The target was a YbjN domain-containing protein from the cyanobacterial order Oscillatoriales, possibly a single domain of it. The site combined strand edges and exposed loops with a neighbouring helical surface. All structures and outcomes here were computed predictions, not laboratory measurements.

Target sequence: MNYENKKDSDAFKILKQFLYEEGWEPEIIEDKKACRLNCNLENISVVLYTRILSDLDQFIVYVTSSISVPKEQLNIAAEYLHRVNYGLRVASFEMNYEDGEVRCKGCIDFEGDVLSKIYIRNIIYLVLKTADYYFPGLAIVLQELKTIDEVIAELQA

The starting design, an 86-residue minibinder: MKRKYGRRVSKSLLREVIRLIGEKNDLDDDEIEYIEREVFSRSDDDYVDASDINDVAFEYREDPKIANLVIVIPIVAAKEQEEEER

In silico complex, binder last:
């Protein structure tokens, strides 16, 4: 008998099963209960990183793109991301000011319950969809092809 | 396994857009030609999947100037293609 926490073991097994059922071949990081894979979305390619935090009964989803914000553009990127975040409910964007990495995040606290495959599916696809919708606008702003106001207006149309 | 998504964009429009954005970013002719070859090599016909161009940007992720430039190429080209097809 495996002495691992049965509830946490089930959640990670369900996560892996979901990813394989979607036809993906994730890199499995067993000691962290994490899965990592590259996804080609409609508008951008991203890395999907998912993890079960066993001690906390949390499921975390991070989506990152190839965008790295140059030091001199950190404030303009922060404004774009902040204005985007105001309209988001489940997913949110974060930026590391030290290296300019931007990620889209979602998290589920499933303490006291079972992390179902439906919840896993819902949050993974919501974070992916959110990243795909808003990352392209960030790239456009950083290339100075449109202002933040112009990009936000187009996203709201 | 990756899924291929997105619009297919003509190589003729991609060539125009790559040069325009490359010159805006002060790339020389050799750099522009290099990016063009990286993008066009992803397809054997006159069109390139936007998802393959996004992969080029991802492969250049260690160089933010180039990666941030390549990400916008399919976005701009696809918009021009849609306007021409109207």
């Amino acid at each position: 008998m495996n002495y691992e926490n049965k509830k946490d073991s089930d959640a990670f097994k369900i996560l892996k099963q979901f990813l394989y059922e979607e036809g993906w071949e994730p890199e499995i990081i067993e000691d962290k209960k994490a899965c990592r894979l590259n996804c080609n979305l409609e508008n951008i390619s991203v890395v999907l990183y998912t993890r079960i935090l066993s001690d906390l009964d949390q499921f975390i989803v991070y989506v990152t793109s190839s965008i790295s914000v140059p030091k001199e553009q950190l404030n303009i990127a922060a404004e774009y991301l902040h204005r985007v975040n105001y309209g988001l409910r489940v997913a949110s964007f974060e930026m590391n000011y030290e290296d300019g990495e931007v990620r889209c995040k979602g998290c589920i606290d499933f303490e006291g319950d079972v992390l179902s495959k439906i919840y896993i599916r819902n949050i993974i696809y919501l974070v992916l969809k959110t990243a795909d919708y808003y990352f392209p606008g960030l790239a456009i702003v950083l290339q100075e092809l449109k202002t933040i106001d112009e990009v936000i207006a187009e996203l709201q149309a | 396994m990756k899924r291929k998504y997105g619009r297919r964009v003509s190589k003729s429009l991609l060539r125009e857009v790559i040069r325009l954005i490359g010159e805006k970013n002060d790339l020389d002719d050799d750099e522009i030609e290099y990016i063009e070859r990286e993008v066009f090599s992803r397809s054997d016909d006159d069109y390139v999947d936007a998802s393959d161009i996004n992969d080029v940007a991802f492969e250049y992720r260690e160089d933010p100037k180039i990666a941030n430039l390549v990400i916008v190429i399919p976005i701009v080209a696809a918009k021009e293609q849609e306007e021409e097809e109207r």

The binder's helix 3 lay along target N40 to V47, helix 4 ran from S68 across to P136 and I140, and helix 1 reached Q143 to L145. Below, substituted residues belong to the binder, and the residues they touch belong to the target.

The first variant was K2→F + N54→H. K2, in the N-terminal loop, grazed N38 and N40, while N54, in helix 3, packed against I44 and S45 and hydrogen-bonded to the N43 backbone. Predicted binding was about equivalent, so the starting design remained the running best. F2 reached W24, C39, L41, Y125 and L128, and H54 kept the asparagine's contacts. Why the added hydrophobic packing brought no net gain was unclear.

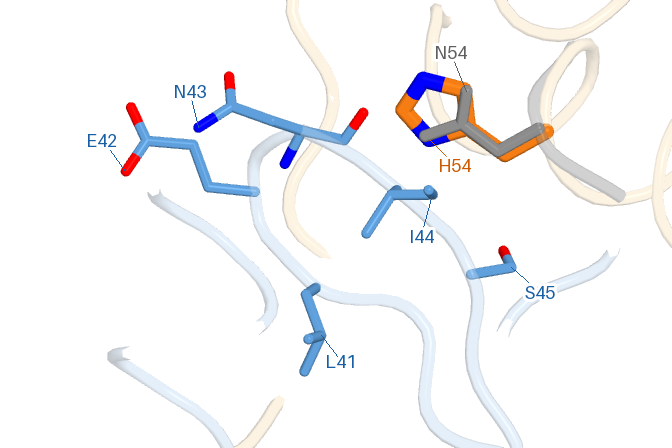
N54→H beside target L41 to S45, with the old side chain gray, the new one orange and target residues blue. In every panel, a dashed line is a polar contact in that particular model; the text counts only contacts that most of the models share.

K24→N shortened a helix 1 lysine that rested against E144 and L145. The predicted verdict for binding was impairment. The asparagine made no steady contact, probably because it lacked lysine's reach and its positive charge near E144.

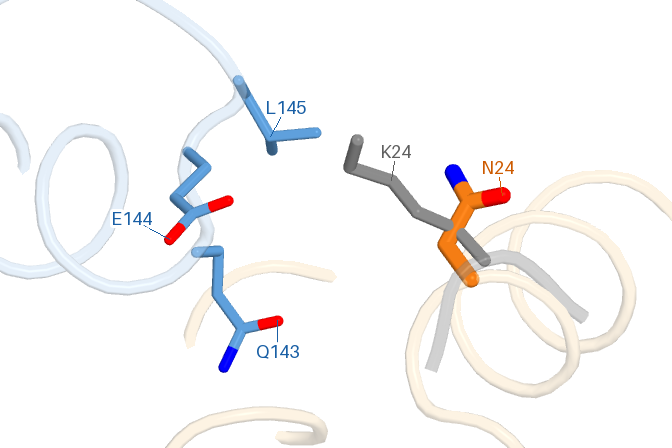
K24→N with target Q143, E144 and L145.

Next came Y5→Q + N25→R. The loop residue Y5 only brushed N40, and N25, in helix 1, hydrogen-bonded to Q143. With both in the sequence, computed affinity was higher, and this became the running best. Q5 had no steady partner, whereas R25 kept the hydrogen bond, packed along Q143 and E144, and formed a salt bridge with E144. That charge pairing was a plausible cause, though neither substitution was tested alone.

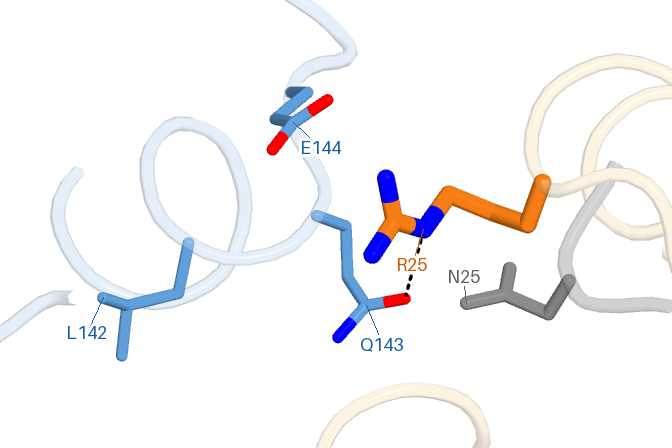
N25→R with target L142, Q143 and E144.

In A57→S + N68→D, the helix 3 alanine had scarcely touched S66, and the helix 4 asparagine had hydrogen-bonded to the backbone of S68. This binder was predicted to be far weaker than the running best, and no reliable pose emerged. Aspartate cannot donate a hydrogen bond as asparagine does, and serine favors helices less than alanine, so either could have mattered.

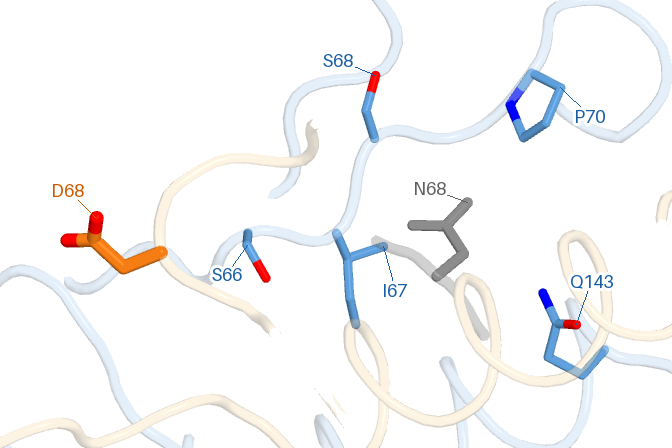
N68→D, laid onto the earlier pose, with target S66 to S68, P70 and Q143.

N68→H + V76→F replaced the same asparagine and a helix 4 valine at the fringe of I140 and L145. Expected affinity sank far below the running best, with no convincing placement on the target. Either ring might have crowded helix 4 off its surface.

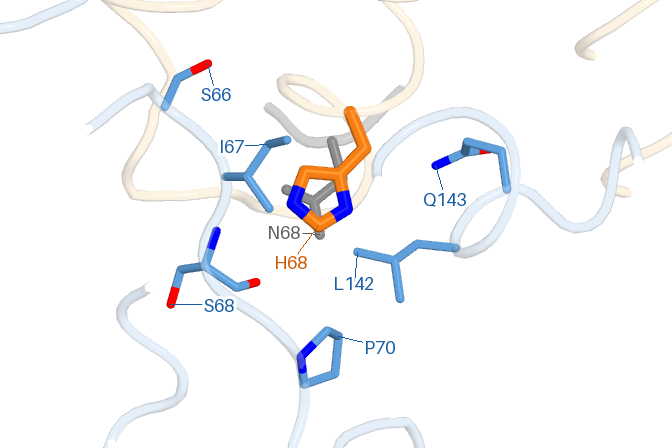
N68→H with target S66 to S68, P70, L142 and Q143.

K2→I + N54→Q changed a lysine that now had no steady contact and the asparagine lying on I44 and S45. Modelled engagement of the target improved, and both substitutions were carried forward. I2 packed against W24, C39 and L128, M1 settled onto Y125 and L128, and R3 made a backbone-to-backbone hydrogen bond with N40. Q54 kept S45, although F58 lost its hold on S45 to V47. The anchored N-terminus probably helped, but phenylalanine had reached this patch without net benefit, so side-chain shape or the accompanying residue at 54 may also have mattered.

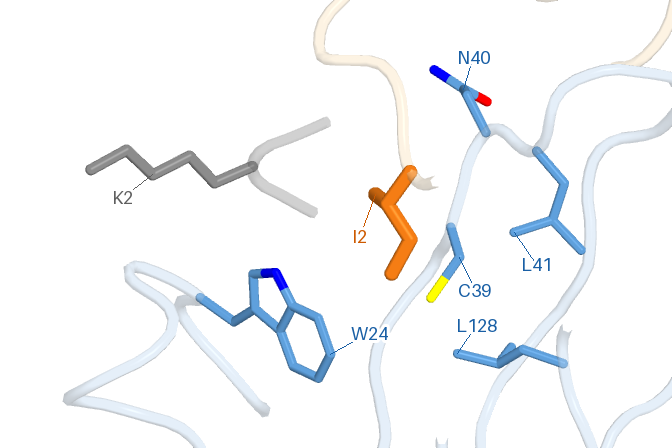
K2→I, with the old binder laid onto the new pose, beside target W24, C39, N40, L41 and L128.

F58→H altered a helix 3 residue that, in this running best, only skimmed S66. The comparison predicted worse binding. Histidine skimmed S66 too, and I2 lost C39. The local contacts explained little, though a more polar ring may have suited the nearby valines less.

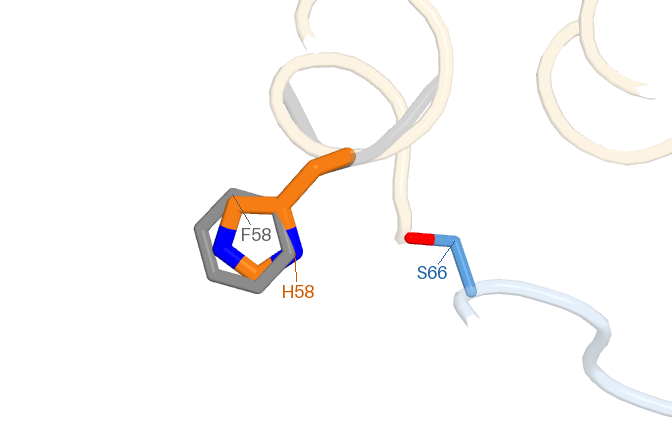
F58→H with target S66.

R7→A + L69→M exchanged a loop arginine salt-bridged to E42 and a helix 4 leucine in marginal contact with Q143. With these introduced, binding was expected to suffer. A7 made no steady contact and M69 stayed marginal. The lost salt bridge was the visible cost, though methionine may have contributed.

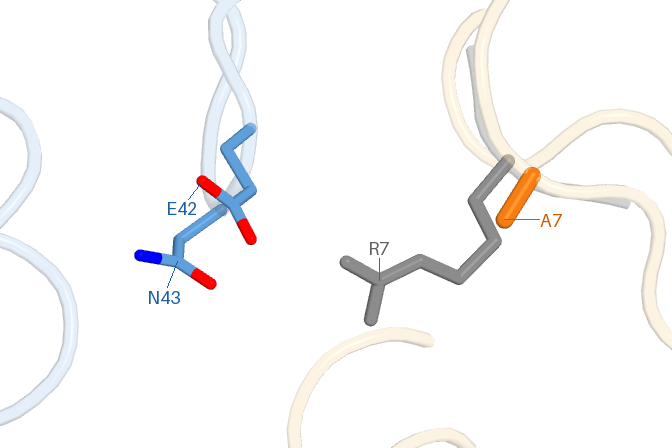
R7→A with target E42 and N43.

Q54→L + L69→Q replaced the glutamine packed on S45 and that same leucine. Once both were in place, predicted affinity was far lower. The complex could not be modelled with confidence, and this pair alone could not show which substitution was responsible.

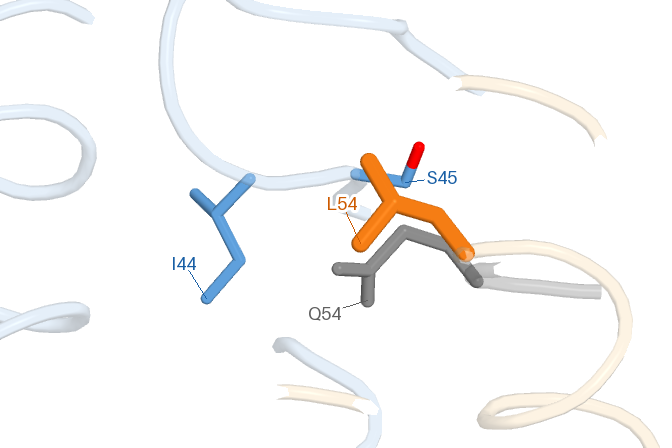
Q54→L with target I44 and S45.

A57→G removed the methyl group that grazed S66. The resulting binder was computed to be much weaker, with no dependable pose. So slight a contact hardly explained this; more likely, flexible glycine destabilized helix 3 or left a gap in the binder's own packing.

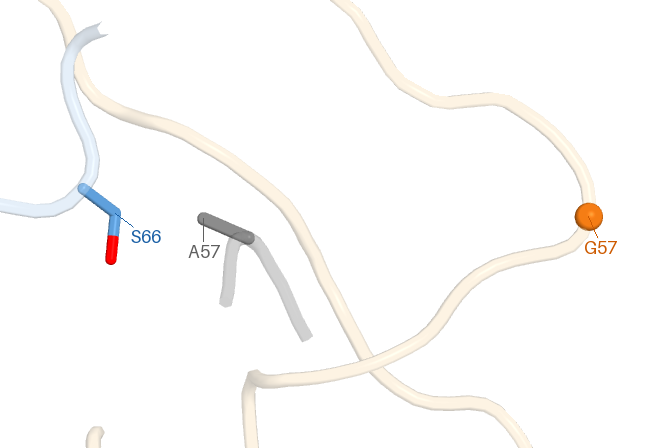
A57→G, laid onto the earlier pose, with target S66.

L69→Q was then tried alone, at the edge of Q143. Its modelled affinity fell well below the running best. Q69 still only grazed Q143, while Q54 gained I44 and R25 lost its packing on E144. These shifts seemed too small for the loss, suggesting that leucine supported the binder's fold. This substitution could also have accounted for the result with Q54→L.

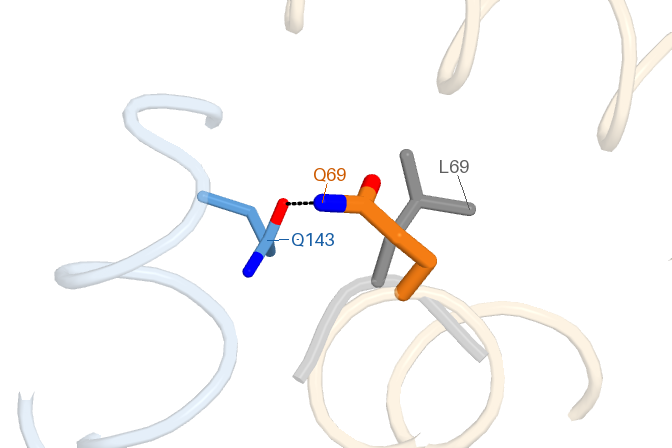
L69→Q with target Q143.

I71→D + I75→F changed helix 4 isoleucines, the former packed on S66 and I67 and the latter on P136. Predicted target engagement was greatly reduced, and no trustworthy pose was found. Burying a charge against I67 would be costly, and phenylalanine may have been too large beside P136.

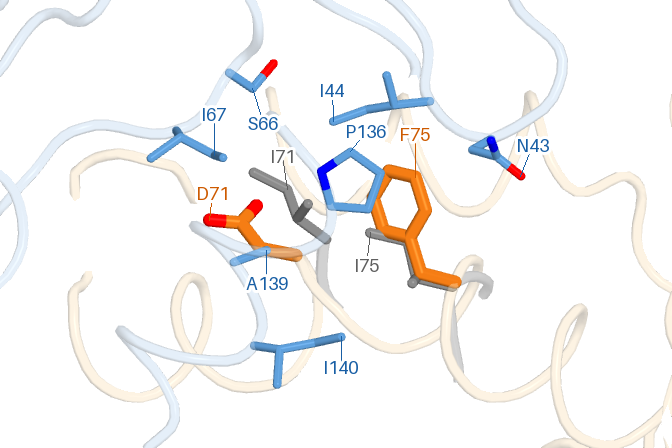
I71→D + I75→F, laid onto the earlier pose, with target N43, I44, S66, I67, P136, A139 and I140.

In M1→F + P64→A, the methionine had lain across Y125, L128 and K129, and the helix 4 proline against S68. Relative to the running best, predicted binding was worse. F1 added L41 and D132, but A64 hardly reached S68, I2 lost C39, R3 lost its salt bridge with E42, and R25 its packing on E144. The ring's extra contacts apparently did not offset these losses.

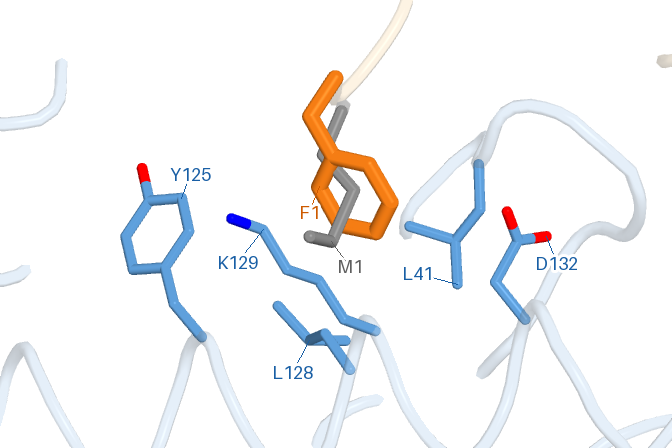
M1→F with target L41, Y125, L128, K129 and D132.

N68→S + I75→T changed the hydrogen-bond partner of target S68 and the isoleucine on P136. The computed verdict was severe impairment, without a credible pose. Serine may have been too short to keep the bond, and threonine too polar for its patch.

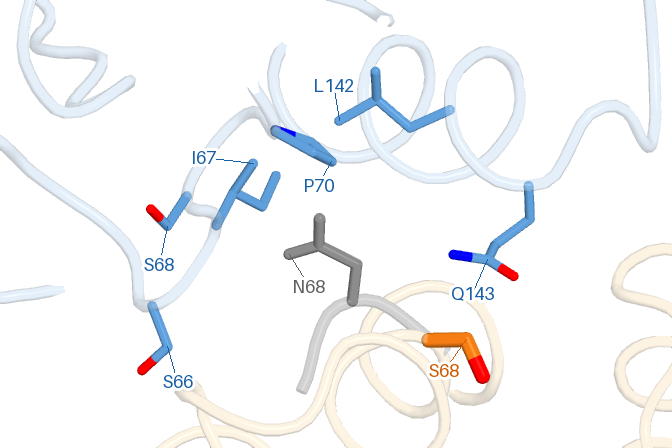
N68→S, laid onto the earlier pose, with target S66 to S68, P70, L142 and Q143.

L69→Y + V72→Y replaced the leucine near Q143 and a helix 4 valine nestled among A139, I140, Q143 and L145. With both tyrosines present, expected affinity was much lower and the pose was uncertain. The valine's niche probably could not hold a ring, though losing L69 might have sufficed.

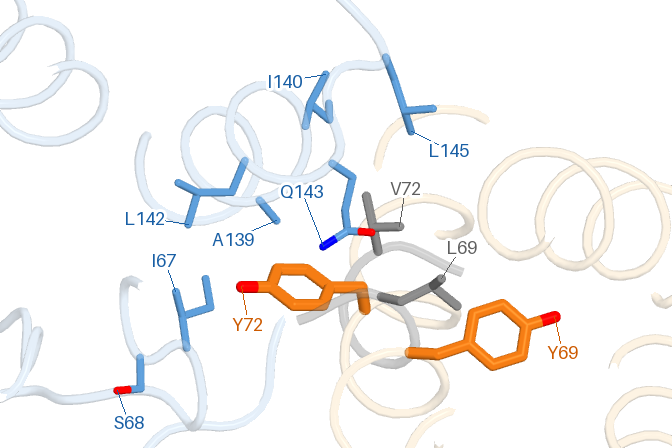
L69→Y + V72→Y with target I67, S68, A139, I140, L142, Q143 and L145.

I71→V trimmed one carbon from the residue packed on S66 and I67. This binder was predicted to be stronger and became the running best. V71 packed on I44 instead, Q54 also gained I44, and F58 regained S45 and V46. A smaller side chain that was still hydrophobic probably let helix 3 settle closer to the strand.

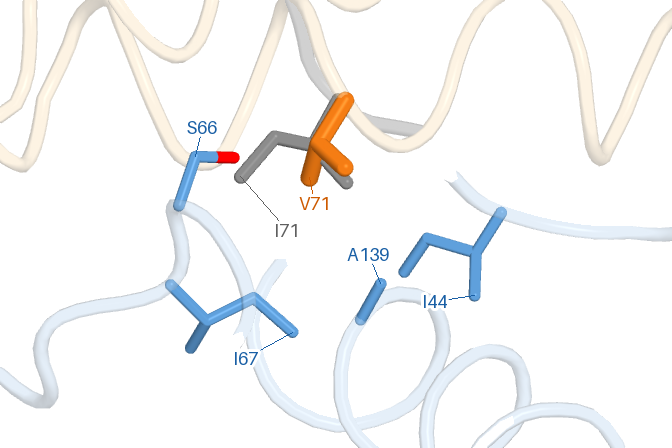
I71→V with target I44, S66, I67 and A139.

That variant was the best overall. It carried K2→I + Y5→Q + N25→R + N54→Q + I71→V, had a confidently modelled interface, and was predicted to bind far better than the starting design.

Final sequence: MIRKQGRRVSKSLLREVIRLIGEKRDLDDDEIEYIEREVFSRSDDDYVDASDIQDVAFEYREDPKIANLVVVIPIVAAKEQEEEER

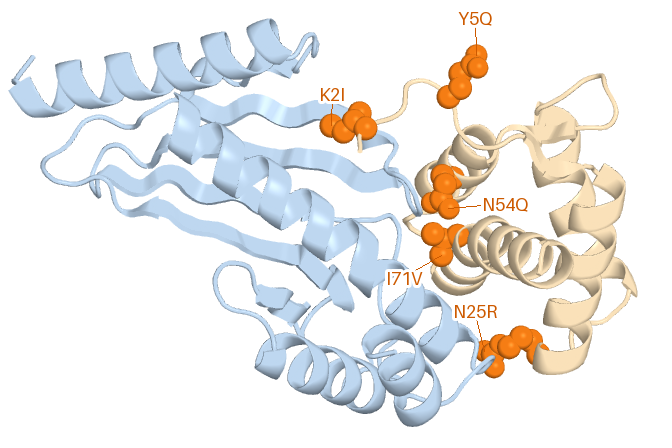
The final complex, with the target pale blue, the binder pale orange and side chains that differ from the start as orange spheres.

For this target, the predictions favored compact hydrophobic side chains along binder helix 4: V71 against I44, V72 among A139, I140 and L145, and I75 on P136 and I140. Beside them, N68 hydrogen-bonded to the backbone of target S68, and every variant replacing it fared badly, although always alongside another substitution. The favored design also placed F58 over S45 to V47, Q54 on I44 and S45, and aliphatic M1 and I2 on the patch around W24, L41, Y125 and L128. Long, positively charged side chains suited the rim, with R3 and R7 near E42 and K24 and R25 near E144.

The predictions argued against shortening those basic residues, against histidine at 58, and, from paired substitutions, against rings or polar groups on the hydrophobic face of helix 4. They also favored keeping A57 and L69, which scarcely touched the target but probably held the binder in shape.